User: The target is a bacterial peptidase S24/S26A/S26B/S26C domain-containing protein.

Target sequence: MLDSALYRGQHLFALRVQGNSMRGAGILDGDLAICTPRQYAQNGEIVVALIHGEEATVKRFFSHSDHVELRPENPDYAVMRYGFDEVLVQGRVVGIQRVMETG

Starting minibinder sequence: SKMKVLRREKDYVEVEFEGYRIKVFVREDGQVFAYLPDDGALYNGPPIELENVKTDEDLDKAIKETLKEVLKEYKKDKSQ

Predicted complex (target, then binder):
Amino acid sequence: MLDSALYRGQHLFALRVQGNSMRGAGILDGDLAICTPRQYAQNGEIVVALIHGEEATVKRFFSHSDHVELRPENPDYAVMRYGFDEVLVQGRVVGIQRVMETG
Amino acid sequence: SKMKVLRREKDYVEVEFEGYRIKVFVREDGQVFAYLPDDGALYNGPPIELENVKTDEDLDKAIKETLKEVLKEYKKDKSQ
């Protein structure tokens, strides 16, 4: 399923995207987000993060002097604010796979 | 190399280490979060075993060990 030449030498994981919060970044509901495992995030990156030990969320990471924002790429969704000790970074989104079942 | 403690706050210790300014948060379960404000980067660090931490000196030593690993990872990834 994954193109090994594109991701050669990396340990990857996949996450089924639910919802449309990242539509502006070209990530659609039902996509398979291909992620490289990571324990850090930098400003502007699309990351997979666990918040309070709960479900993973896919959002764009931005840091400020006293908090983190996890920003959707969709104006219909709210930006979420968290303390630095609330965001457990799990990975960075490096690609997507999408099944084109309807022509 | 030497870690310099810049300040101690209620929720974090700010340090200078290996040329980076870092805000270090340690939760009650020992999980470490290292924020590099000049770089806009947040790391999950290796946890600290808090049962072995009795003094500020103990904490600083544990933080330094965690940050060695954090910065090793950061430098490798930054260099691509």

Model: All structures and outcomes discussed here are computed rather than measured, so real binding may differ.

User: What does Q31F do to the binder in the first round?

Model: Predicted binding is essentially unchanged, and the starting design remains the parent. Binder Gln31 rests against target Leu88, whereas Phe31 finds no lasting partner. Contacts appear elsewhere, including a hydrogen bond from binder Tyr74 to target Gln42, but bring no net benefit.

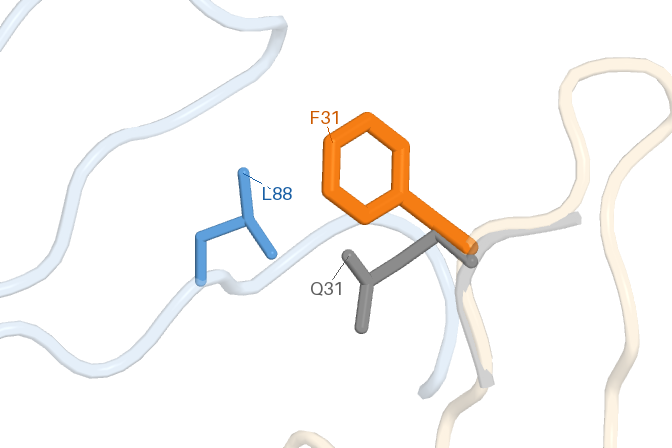
Q31F beside target Leu88, with the old side chain in gray, the new one in orange and the target in blue. Only one of the repeated predictions is pictured each time, with dashes for its possible hydrogen bonds; the text counts only contacts that most of the models share.

User: What about L42M?

Model: It ranks far lower and is dropped. Binder Leu42 makes a backbone hydrogen bond with target Ala41 and nestles among target Phe61, Phe84 and Val87. With methionine, the binder cannot be placed reliably. The longer, more flexible side chain may fit this hydrophobic pocket poorly.

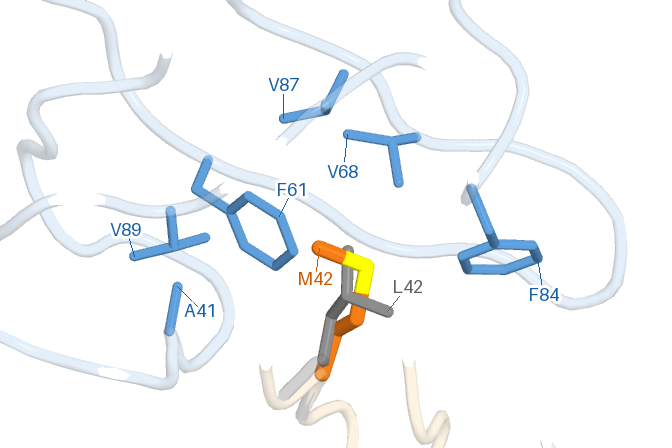
L42M with target Ala41, Phe61, Val68, Phe84, Val87 and Val89.

User: How does E49D fare?

Model: Predicted binding is improved, and this variant becomes the parent. Position 49 lies in a binder loop, where neither acidic residue holds a contact with the target. Binder Asn44 gains a hydrogen bond to the backbone of target Val87, but how the mutation would cause that is unclear.

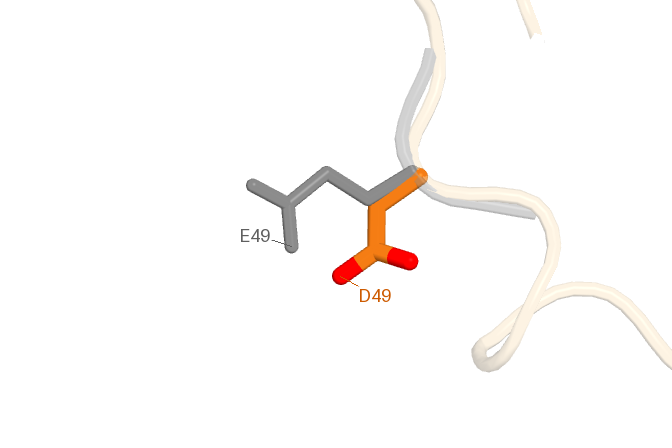
E49D, with no target residue near enough to show.

User: And N44I on that parent?

Model: This is expected to reduce affinity sharply, so Asn44 stays. In the binder's fifth strand, it pairs backbone to backbone with target Gln39, hydrogen-bonds to the backbone of target Val87 and Val89, and touches Leu88 between them. Isoleucine has no side-chain amide to offer, which probably explains why no dependable complex is predicted.

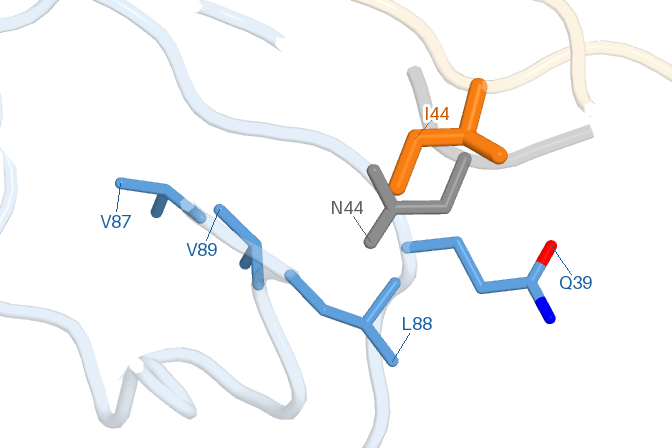
N44I with target Gln39, Val87, Leu88 and Val89.

User: What happens with L42V?

Model: Predicted binding is greatly reduced, and the parent is kept. The binder's placement becomes uncertain. Valine is shorter than leucine and branches next to the backbone, so it may fail to reach target Phe61, Phe84 and Val87.

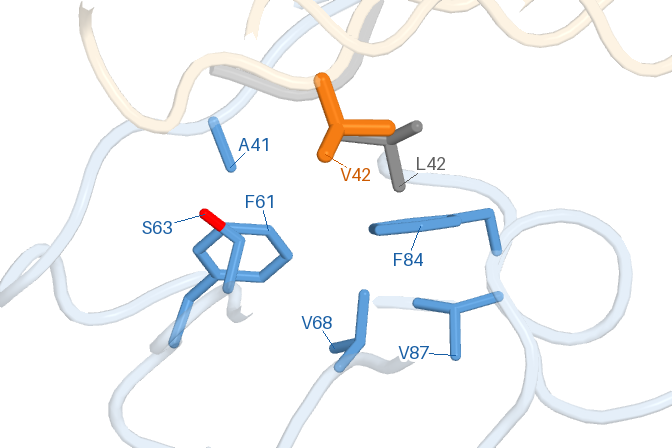
L42V with target residues including Ala41, Phe61, Phe84 and Val87.

User: How does N44L compare with the parent?

Model: It ranks far lower and is discarded. As with isoleucine, no trustworthy binding arrangement emerges. Leucine is close to asparagine in shape, which suggests that the hydrogen bonds to the backbone of target Val87 and Val89 matter more than filling the space.

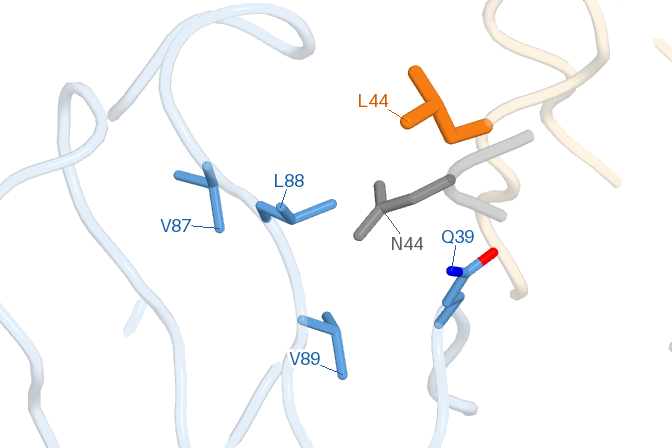
N44L with target Gln39, Val87, Leu88 and Val89.

User: What is the effect of Y43L?

Model: It is expected to enhance affinity greatly, and it joins E49D in the parent. Binder Tyr43, also in the fifth strand, lies against target Gln39 and Tyr40, while Leu43 touches only Tyr40. Leucine may sit more comfortably against that ring, although the contacts alone do not explain so large a gain.

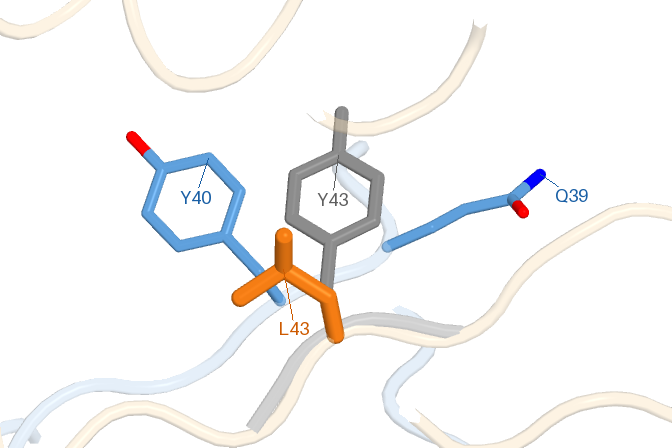
Y43L beside target Gln39 and Tyr40.

User: What does L42F do?

Model: Predicted binding is strongly reduced, so Leu42 is retained. Binder Phe42 keeps the backbone bond to target Ala41 and still meets target Phe61 and Phe84, but trades target Val87 for Val68 and Val89. Binder Tyr35 also loses its hydrogen bonds to target Ser63 and the His64 backbone, so the bulkier ring may be disturbing its neighbors.

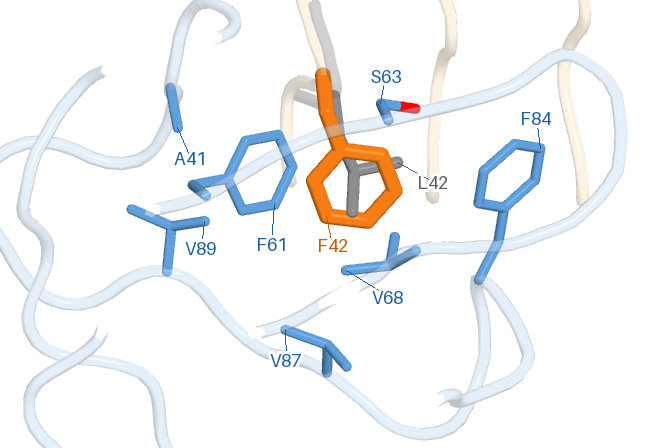
L42F with target residues including Phe61, Val68, Phe84, Val87 and Val89.

User: This round combines Y35H and E73V. What is the result?

Model: The pair ranks higher, and both are carried forward. In the binder's fourth strand, His35 gives up tyrosine's hydrogen bonds to target Ser63 and the His64 backbone, stays against target Phe84 and picks up target Ser65. In the binder's helix, Glu73 only grazes target Arg38 and Gln39, and Val73 has no persistent contact. Binder Ala41 also comes to rest on target Gln42. Neither mutation can be credited separately.

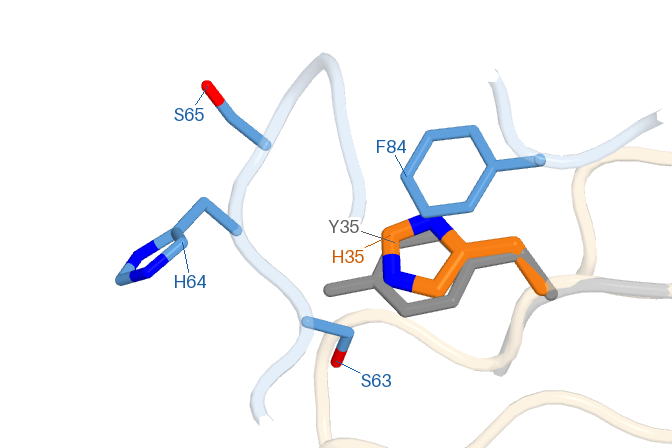
Y35H with target Ser63, His64, Ser65 and Phe84.

User: What about G40N?

Model: It ranks about level with the parent, which keeps Gly40. Either binder residue makes the backbone hydrogen bond to target Asn43. The new side chain also leans on that residue, and binder Phe33 reaches target Val87, but binder Ala41 loses target Gln42. The backbone bond seems to be what counts here.

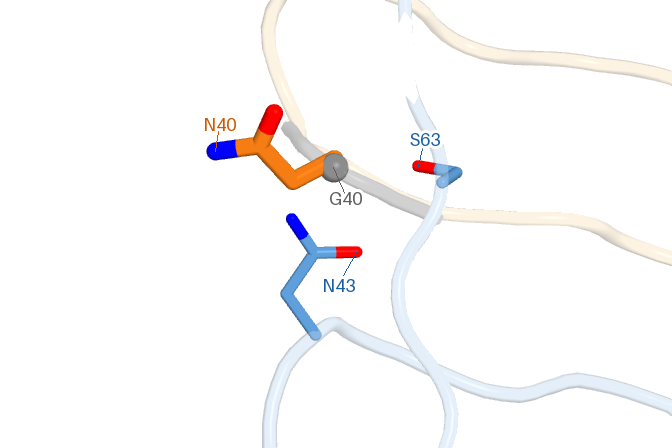
G40N with target Asn43 and Ser63.

User: How does F33S turn out?

Model: Predicted binding is about unchanged, and the mutation is not adopted. Binder Phe33, in the fourth strand, covers target Phe84, Asp85 and Leu88. Serine instead hydrogen-bonds to the backbone of target Phe84, while binder Arg27 settles against target Asp85. These contacts may offset the loss of the ring.

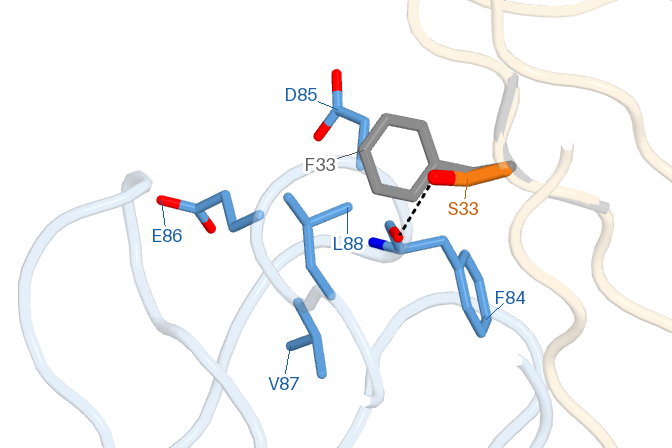
F33S alongside target Phe84 through Leu88.

User: And F25D together with L43V?

Model: Together they are expected to reduce affinity substantially, and neither is kept. Binder Phe25, in the third strand, touches target Phe84, whereas Asp25 sits against target Asp85, bringing two negative charges together. Binder Val43 still contacts target Tyr40, as leucine does. Repulsion and lost hydrophobic contact at position 25 are plausible causes, but valine may contribute too.

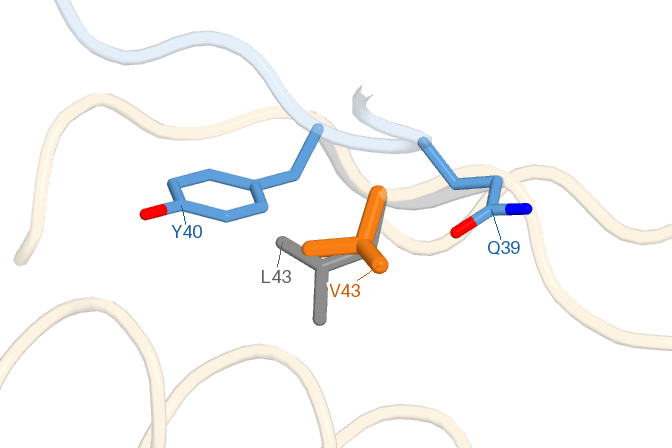
L43V beside target Gln39 and Tyr40.

User: Where does L42Y rank?

Model: It ranks lower, leaving the parent in place. Binder Tyr42 keeps leucine's contacts, adds target Val68 and Val89, and hydrogen-bonds to the backbone of target Phe84 and Val87. Binder Ala41, however, loses target Gln42. Extra contacts need not mean a better fit, and the ring may be too large for this pocket.

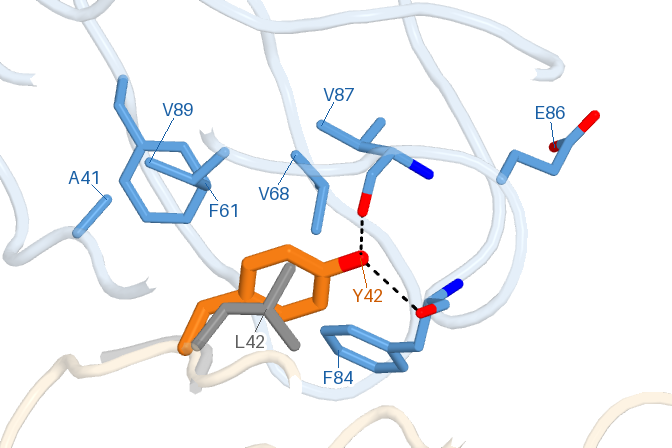
L42Y with target residues including Phe61, Val68, Phe84, Val87 and Val89.

User: What do F25L and F33L do as a pair?

Model: Predicted binding is reduced, so both phenylalanines stay. Binder Leu25 keeps target Phe84 and adds Asp85, and binder Leu33 touches the same residues as Phe33. Yet target Val87 loses both its contact with binder Leu42 and its backbone hydrogen bond with binder Asn44. The pair may shift how the fifth strand sits, though their separate effects are unknown.

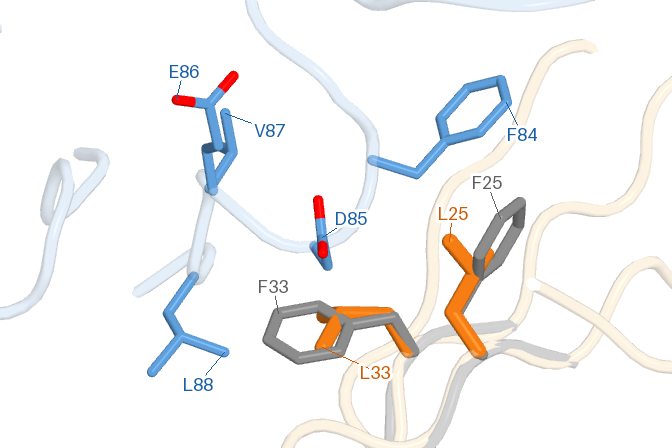
F25L and F33L alongside target Phe84 through Leu88.

User: What comes of K78E?

Model: Expected affinity is much the same, and the parent stands. Lys78, in the binder's helix, only brushes target Gln42, while glutamate forms a hydrogen bond with it. Such a bond may gain little over the bonds both groups could make with water.

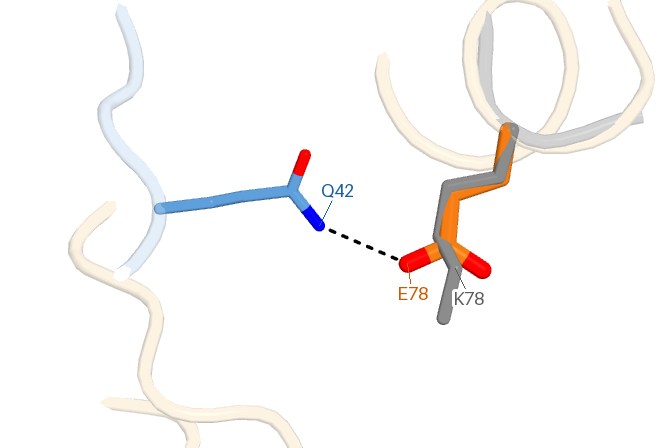
K78E beside target Gln42.

User: How about N44D?

Model: Predicted binding is severely reduced, and the variant is set aside. No reliable bound structure emerges. Aspartate nearly matches asparagine in shape, but it is charged and its side chain cannot donate hydrogen bonds. Taken with isoleucine and leucine, this suggests that the target backbone at Val87 and Val89 needs the amide.

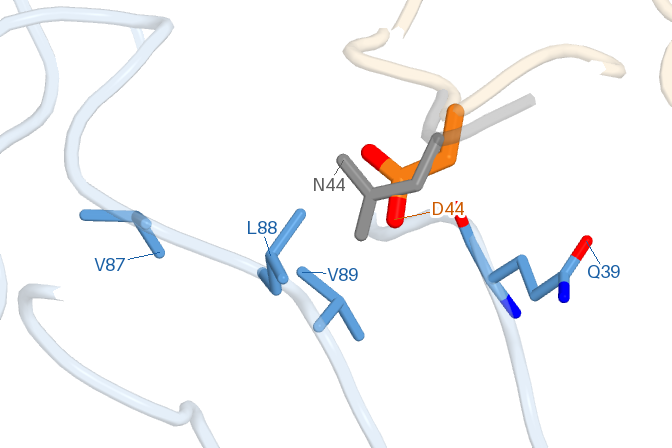
N44D with target Gln39, Val87, Leu88 and Val89.

User: What does H35I change?

Model: The design ranks far lower, so His35 remains. Binder Ile35 still touches target Phe84 but loses target Ser65, and binder Leu42 loses its own contact with Phe84. A flat, polar ring such as histidine or tyrosine may suit this spot better than a branched aliphatic side chain.

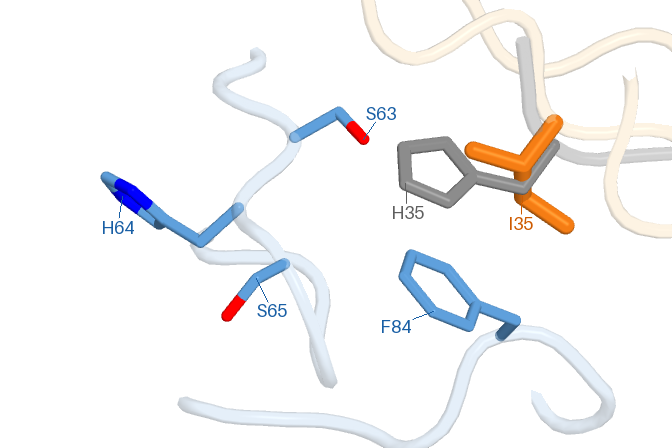
H35I with target Ser63, His64, Ser65 and Phe84.

User: And K23T?

Model: Predicted binding is effectively unchanged, and the parent keeps Lys23. From the binder's third strand, this lysine hydrogen-bonds to the backbone of target Ser65. Threonine makes no stable contact, so that bond appears dispensable.

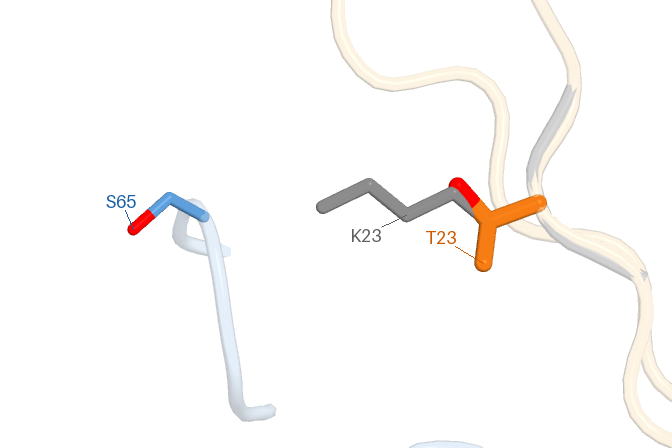
K23T beside target Ser65.

User: Which design ranks highest overall?

Model: The one carrying Y35H, Y43L, E49D and E73V. It ranks far higher than the starting design, and its interface is predicted with confidence.

Its sequence: SKMKVLRREKDYVEVEFEGYRIKVFVREDGQVFAHLPDDGALLNGPPIDLENVKTDEDLDKAIKETLKEVLKVYKKDKSQ

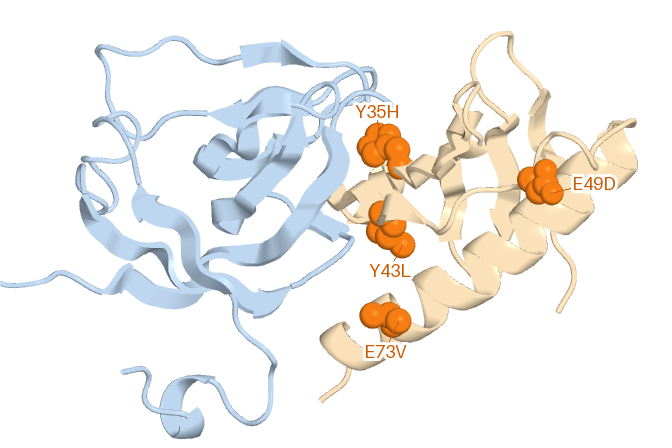
The whole final complex, with the target in pale blue, the binder in pale orange and side chains that differ from the start as orange spheres.

User: What does this target want from a binder?

Model: The predictions favor a binder strand whose positions 40, 42 and 44 make backbone hydrogen bonds with target Asn43, Ala41 and Gln39, respectively. Along it, they favor Leu42 in the pocket of target Phe61, Phe84 and Val87, Leu43 over tyrosine against target Tyr40, and Asn44 to bond with the backbone of target Val87 and Val89.

Beside that strand, they favor a polar ring at binder position 35 and probably phenylalanine at 25, both against target Phe84. Asp49 helps for unclear reasons, and Val73 is supported only together with His35. Binder positions 23, 31, 33, 40 and 78 each tolerate the one single mutation tried.

The predictions argue against smaller, more flexible or aromatic replacements for binder Leu42, hydrophobic or acidic replacements for Asn44, and isoleucine at 35. They also disfavor leucines at 25 and 33 together and, less certainly, a negative charge next to target Asp85.